Interviewer: What is the target, and where does the binder sit on it?

Designer: It is small ribosomal subunit protein uS8c from Tetradesmus obliquus. The site spans strands, loops and a little helix, and a 63-residue minibinder lays its second and third helices across it. All structures and outcomes here are computed predictions, untested by experiment.

Interviewer: The target sequence is: MVNDTISDMLTRIRNASMVKKSTVLIPFTKMNQKIAQILEKEGFIQSFFLEEDSKMLVLKFKYRSKKTSNAKTKESCITNLKRISKPGLRIYTNSQDIPRVLGGAGILILSTSVGILTDREARALGVGGEILCSIW

The starting binder is: DSELIKALKELAKFLNVIEIITLLAEFFSIAGKYMSPKERKEMLRAFEEMIDEAAERELEAQQ

This is the structural model for those sequences.
Amino acid sequence: MVNDTISDMLTRIRNASMVKKSTVLIPFTKMNQKIAQILEKEGFIQSFFLEEDSKMLVLKFKYRSKKTSNAKTKESCITNLKRISKPGLRIYTNSQDIPRVLGGAGILILSTSVGILTDREARALGVGGEILCSIW
Amino acid sequence: DSELIKALKELAKFLNVIEIITLLAEFFSIAGKYMSPKERKEMLRAFEEMIDEAAERELEAQQ
């Protein structure tokens, strides 16, 4: 089906948030579910659940108000989503070399020997791994 | 900043966030074992500045 299910997830999220949808449907994989858990925990989405009959993750977006001179509008809590490690070019790092993004306002999601972690969690546990994607 | 850091920062002006993170991973893979803890910290901080500057450029370009 798709060669990179993480990239597909990120594209679906980006497209849905650009048009201010309330939810997005993501095909289920264990990896995508773990990424959704991190997005919820870090405050980038409001919630998610797995629709068992369709095998789809349903992510509920979080929007924040922004003030303009004319009116209040909504903007997505997710500004950017980037796939870092790709099939054909995997990117790995040691725990001591994991960078902070935007002073901590952004996150990196890593695949480590102990699971899927944020950069903060990976540094705290002293584990490195493959850098899957970045969110800010 | 060392001469190496200055050179990397000049290069980073032409790189996006993904490319800078890739460069960071390759740099530490090759050179990390030859660096003191202080040198490693300084280099990581330099890469973080490069990443943040690239992220700011991407945000400005989305206007």

Suppose round one puts L24->I and A55->R into the binder. What happens?

Designer: Binder L24 rests on target D97 and P99, and A55 on target L102 and W136. Predicted binding weakens sharply, and no reliable pose emerges. Arginine may be too bulky for the alanine's space, but the two mutations cannot be judged separately.

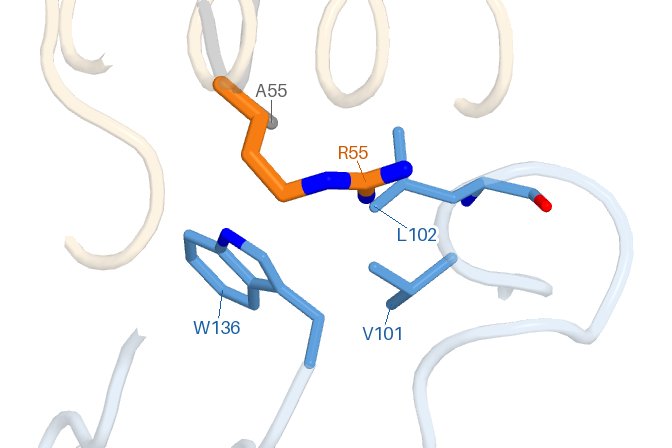
A55->R overlaid on the earlier pose, with the old side chain gray, the new one orange, and target V101, L102 and W136 blue. Here and below, any dashes link polar atoms that lie close in one sampled model; the text counts only contacts that most of the models share.

Interviewer: Is binding diminished by E48->D?

Designer: E48, on binder helix 3, lies against target P99 and R100 and hydrogen-bonds to the R100 backbone. Yes, predicted binding is greatly diminished, with no dependable placement. Aspartate keeps the charge but is one carbon shorter, which suggests that reach matters.

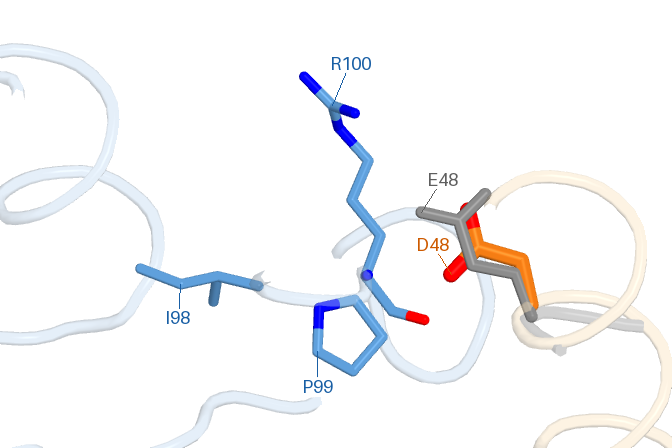
E48->D overlaid on the earlier pose, beside target I98, P99 and R100.

Interviewer: Is L24->K with A55->G likely to hurt the interaction?

Designer: The leucine covers target D97 and P99, and the alanine meets target L102 and W136. Yes, it likely hurts badly, leaving the pose uncertain. Lysine may bury a charge against proline, and glycine may loosen the helix; either could be responsible.

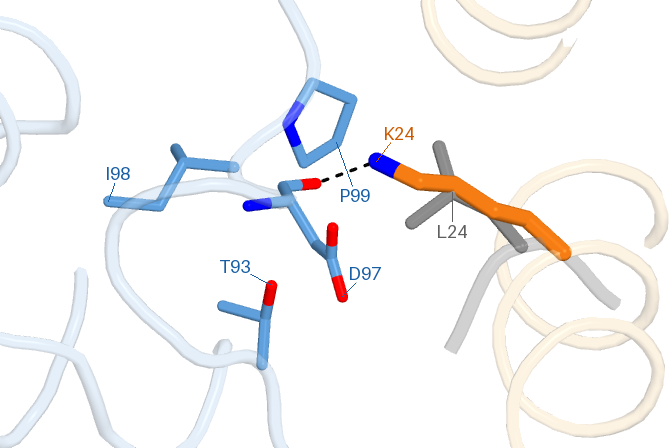
L24->K with target T93, D97, I98 and P99.

Interviewer: How do T22->N and L59->F affect the bound state?

Designer: T22, on binder helix 2, touches target I91, while L59, on helix 3, touches target T79 and W136. The modelled bound state is strongly destabilised, and its contacts cannot be trusted. Asparagine may be too polar for its neighbour, or phenylalanine too large.

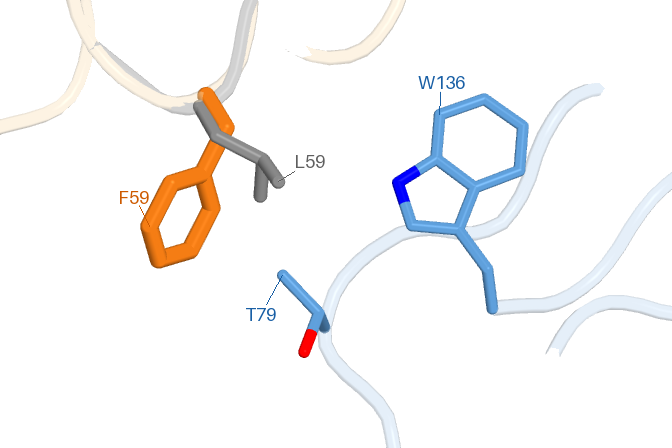
L59->F overlaid on the earlier pose, beside target T79 and W136.

Interviewer: Is L44->W with E58->G favourable or unfavourable?

Designer: Binder L44 sits against target D97 and P99; E58 hydrogen-bonds to target N80 and forms a salt bridge with target K82. The prediction is very unfavourable, without a settled pose. Tryptophan could crowd the site, while glycine gives up those polar links and favours helices less.

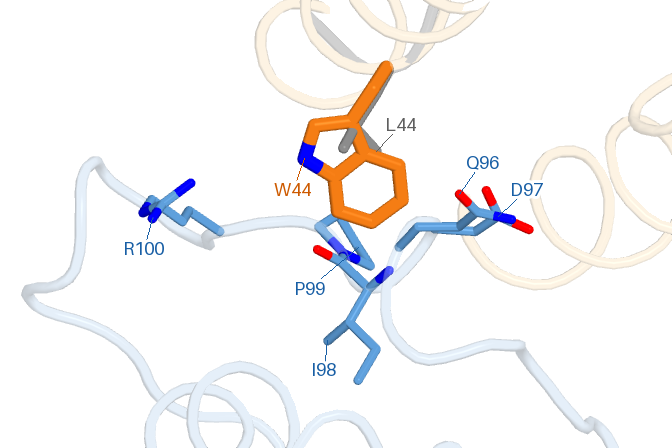
L44->W overlaid on the earlier pose, along target Q96 through R100.

Interviewer: Suppose F28->M and E48->W go in together. What follows?

Designer: Binder F28 leans on target D97, and E48 holds target P99 and R100. Binding is expected to weaken greatly, and no clear arrangement appears. Tryptophan cannot copy glutamate's hydrogen bonding, a plausible cause, though methionine may contribute.

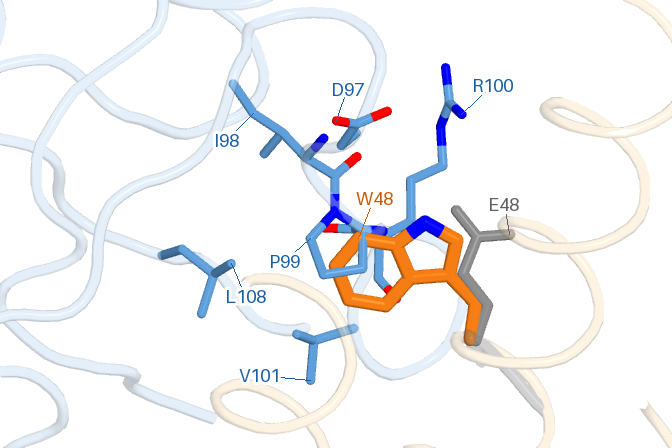
E48->W overlaid on the earlier pose, near target D97 through V101 and L108.

Interviewer: Is binding diminished with R40->Q and D52->F?

Designer: On binder helix 3, R40 hydrogen-bonds to target Q96, and D52 touches target L102 and hydrogen-bonds to its backbone. Yes, computed binding is much diminished, and the binder has no firm position. Phenylalanine might leave that backbone without a polar partner, but its effect is not isolated.

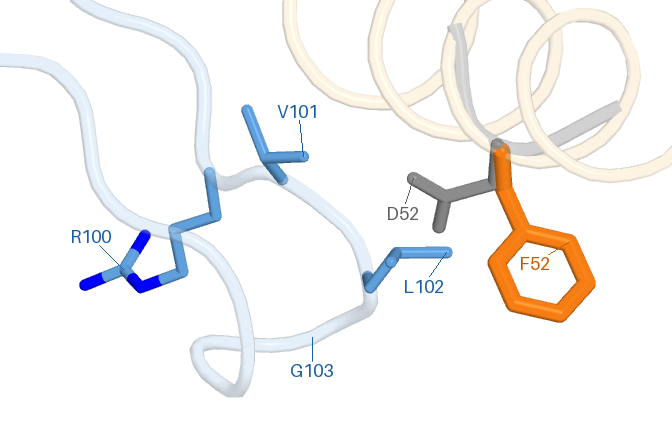
D52->F overlaid on the earlier pose, along target R100 through G103.

Interviewer: Is I18->T likely to hurt?

Designer: I18, on binder helix 2, contacts target K82 and I84. No, it is predicted to help, and this variant replaces the starting design as the current lead. T18 keeps the I84 contact but leaves K82. Elsewhere, binder Q62 gains a hydrogen bond to the backbone of target T79, and binder R40 loses its bond to target Q96. A smaller, more polar side chain may suit the lysine's surroundings while still offering a methyl group to the isoleucine.

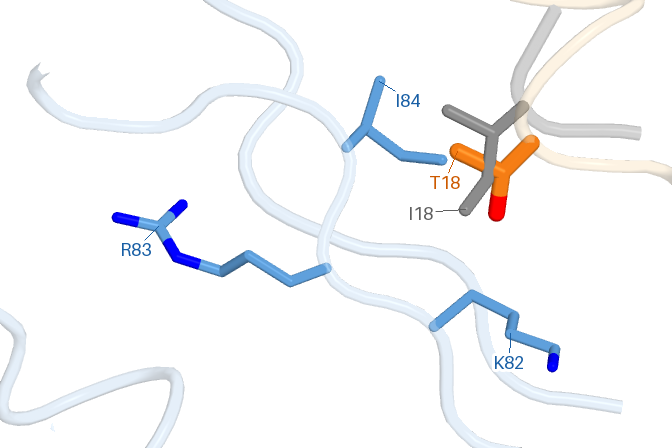
I18->T with target K82, R83 and I84.

Interviewer: How would you characterise the impact of L4->I on the bound state?

Designer: L4, on binder helix 1, has no lasting contact with the target. The modelled complex is greatly destabilised. I4 makes no steady contact either, and the bond from binder Q62 to target T79 disappears. The branched isoleucine might disturb the binder's own fold; the contacts alone do not explain such a drop.

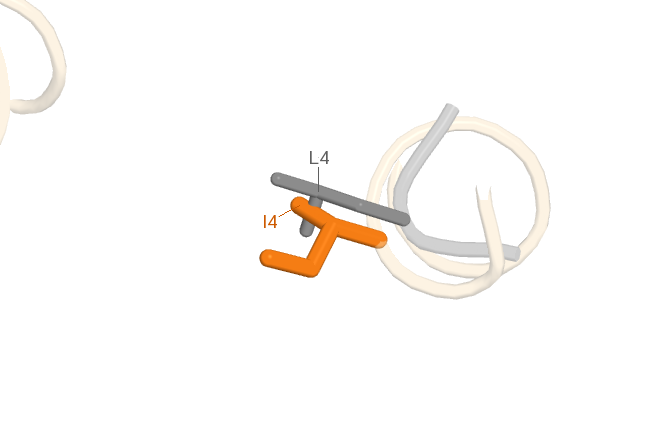
L4->I, with no target residue close enough to draw.

Interviewer: Would you call T22->K with L59->M favourable or unfavourable?

Designer: In the current lead, T22 only grazes target I91, and L59 rests on target T79. The pair is predicted to be highly unfavourable, yielding no credible pose. A charge beside a hydrophobic residue could be costly, as could methionine's extra flexibility.

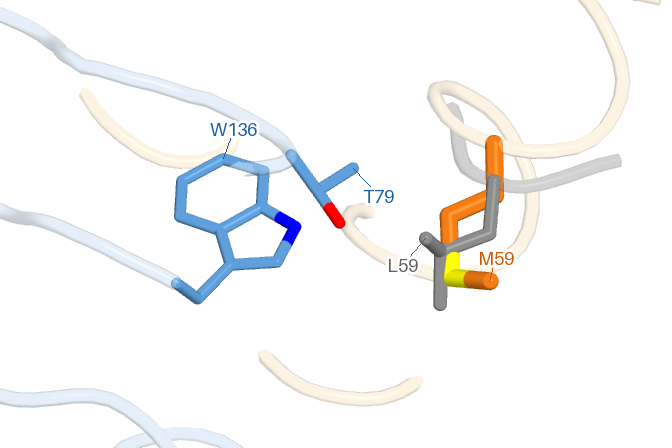
L59->M overlaid on the earlier pose, beside target T79 and W136.

Interviewer: Suppose E48->D is introduced now that the binder carries T18. What happens?

Designer: The glutamate still meets target P99 and R100, including the backbone hydrogen bond. Predicted binding falls steeply, again without a trustworthy pose. The shorter reach seems to remain a problem in this background.

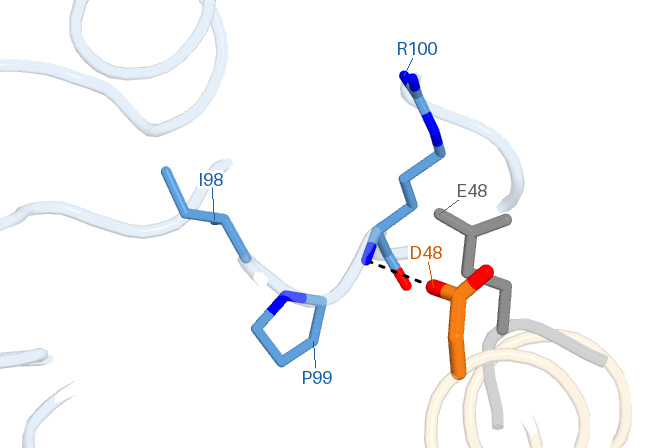
E48->D with target I98, P99 and R100.

Interviewer: Is binding diminished in the I51->W variant?

Designer: I51, on binder helix 3, nestles against target P99 and V101. Yes, it is predicted to be severely diminished, and the placement is unresolved. Both side chains are hydrophobic, so size and shape are the likelier problem: the indole ring may not fit against this loop.

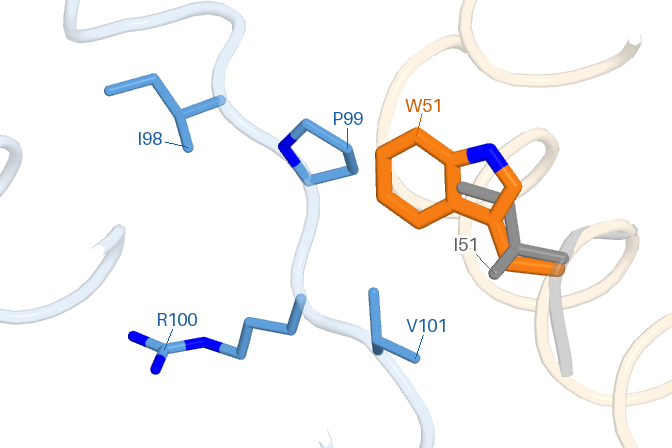
I51->W overlaid on the earlier pose, along target I98 through V101.

Interviewer: Is E48->R likely to hurt the interaction?

Designer: It replaces the glutamate that touches target P99 and bonds to the backbone of target R100. Yes, it likely hurts a great deal, and no convincing pose remains. Arginine's side chain cannot accept a hydrogen bond as a carboxylate does, and it may repel the target's arginine.

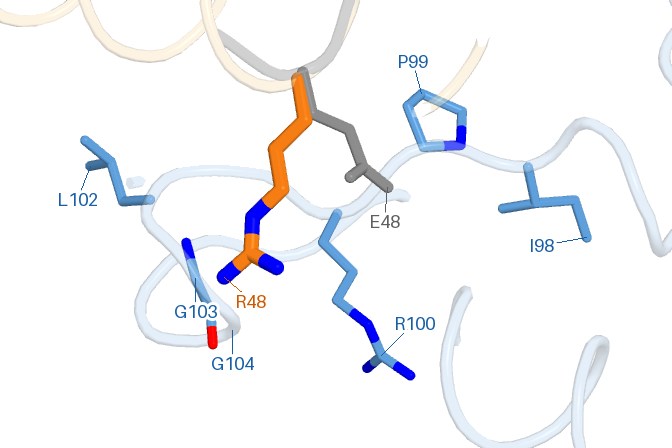
E48->R overlaid on the earlier pose, near target P99, R100 and L102.

Interviewer: What does E56->D do to the bound state?

Designer: E56, on binder helix 3, merely brushes target L102. The computed bound state is heavily destabilised, with no well-defined pose. So faint a contact does not explain that, although aspartate's lower preference for helices may play a part.

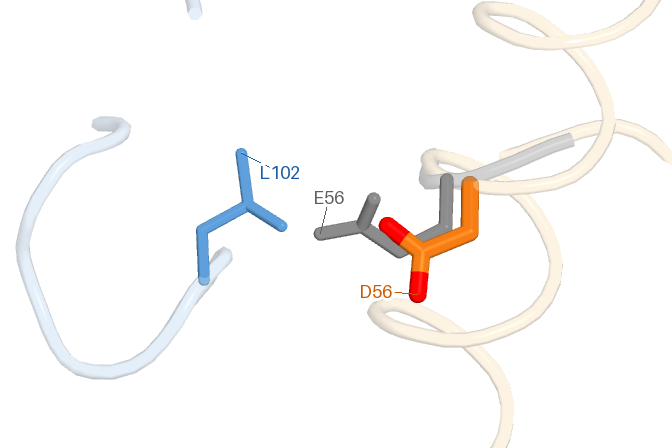
E56->D overlaid on the earlier pose, beside target L102.

Interviewer: Is V17->S with T22->I favourable or unfavourable?

Designer: On binder helix 2, V17 lies against target W136, and T22 just reaches target I91. The prediction is favourable, so both join T18 in the current lead. I22 now sits properly against I91, while S17 hardly meets W136. The hydrogen bonds from binder E58 to target N80 and from binder Q62 to target T79 are lost. Better hydrophobic contact on the target's strand may outweigh those losses, but neither mutation can take the credit alone.

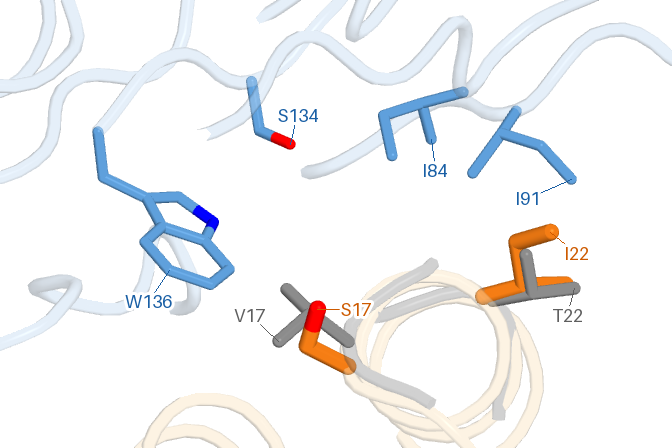
T22->I and V17->S with target I84, I91, S134 and W136.

Interviewer: Suppose F28->M and E48->D are added. What happens to binding?

Designer: Binder F28 contacts target D97, and E48 engages target P99 and R100. Binding is predicted to weaken. M28 still touches D97, and D48 keeps both its contact with R100 and the backbone bond, but loses P99. Binder D52 also stops resting against target L102. A looser fit along this loop may be the cause.

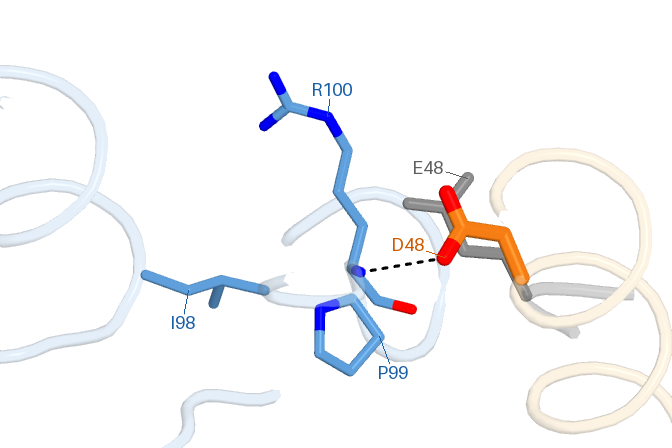
E48->D with target I98, P99 and R100.

Interviewer: Is binding diminished by I21->V with R40->S?

Designer: In the current lead, I21 presses on target I84, and R40 forms a salt bridge with target D97. Yes, expected binding is far weaker, and the binder cannot be placed reliably. Valine trims a hydrophobic contact and serine cannot form the salt bridge, so either might account for it.

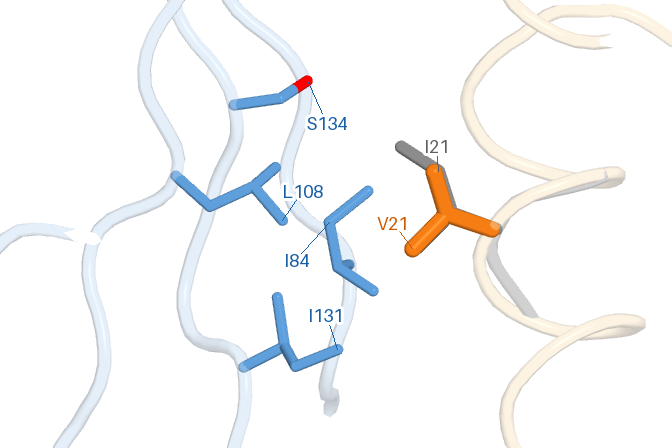
I21->V overlaid on the earlier pose, near target I84, L108, I131 and S134.

Interviewer: Is E48->D alone likely to hurt the current lead?

Designer: Binder E48 still spans target P99 and R100 and bonds to the latter's backbone. Yes, the predicted harm is large. D48 retains its R100 contact and hydrogen bond but loses P99, suggesting that the bond is not enough without glutamate's extra carbon against the proline. The setback is milder when F28->M accompanies it, which the contacts do not explain.

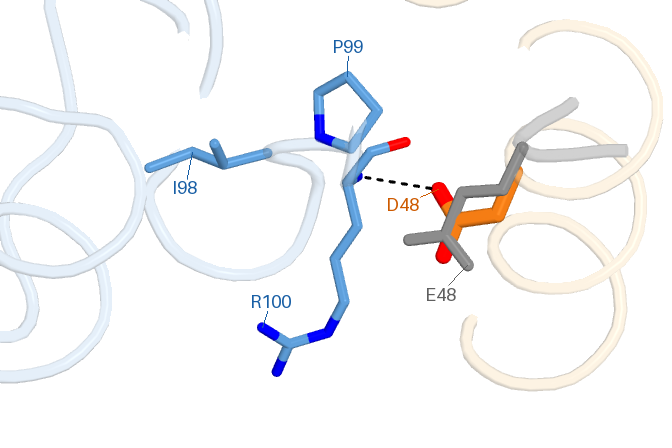
E48->D beside target I98, P99 and R100.

Interviewer: Which design is best overall?

Designer: The one carrying V17->S, I18->T and T22->I. It is predicted to be far better than the start, with a confidently modelled interface. Its sequence is: DSELIKALKELAKFLNSTEIIILLAEFFSIAGKYMSPKERKEMLRAFEEMIDEAAERELEAQQ

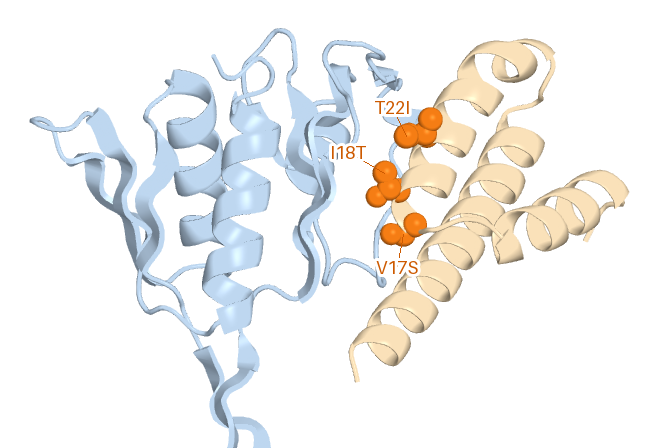
The whole final complex, with the target pale blue, the binder pale orange and the side chains that differ from the start as orange spheres.

Interviewer: What does this target want from a binder?

Designer: The predictions favour a close fit along target D97 to L102. Binder L24, L44 and I51 supply medium-sized hydrophobic side chains around target P99, while binder F28 rests on target D97 and binder R40 pairs with its charge. Binder E48 and D52 offer carboxylates to the target backbone. The evidence is clearest for glutamate at 48, where both aspartate and arginine fare poorly alone.

On helix 2, they favour threonine at 18 and isoleucine at 21 against target I84, and isoleucine at 22 against target I91, together with serine at 17. Binder A55, E58 and L59 cover target W136.

They argue against tryptophan at binder position 51 and, less certainly because those mutations come in pairs, added bulk at 44, 52 and 55, or asparagine or lysine at 22. They also favour keeping binder L4 and E56, where even conservative mutations are costly despite little or no contact with the target.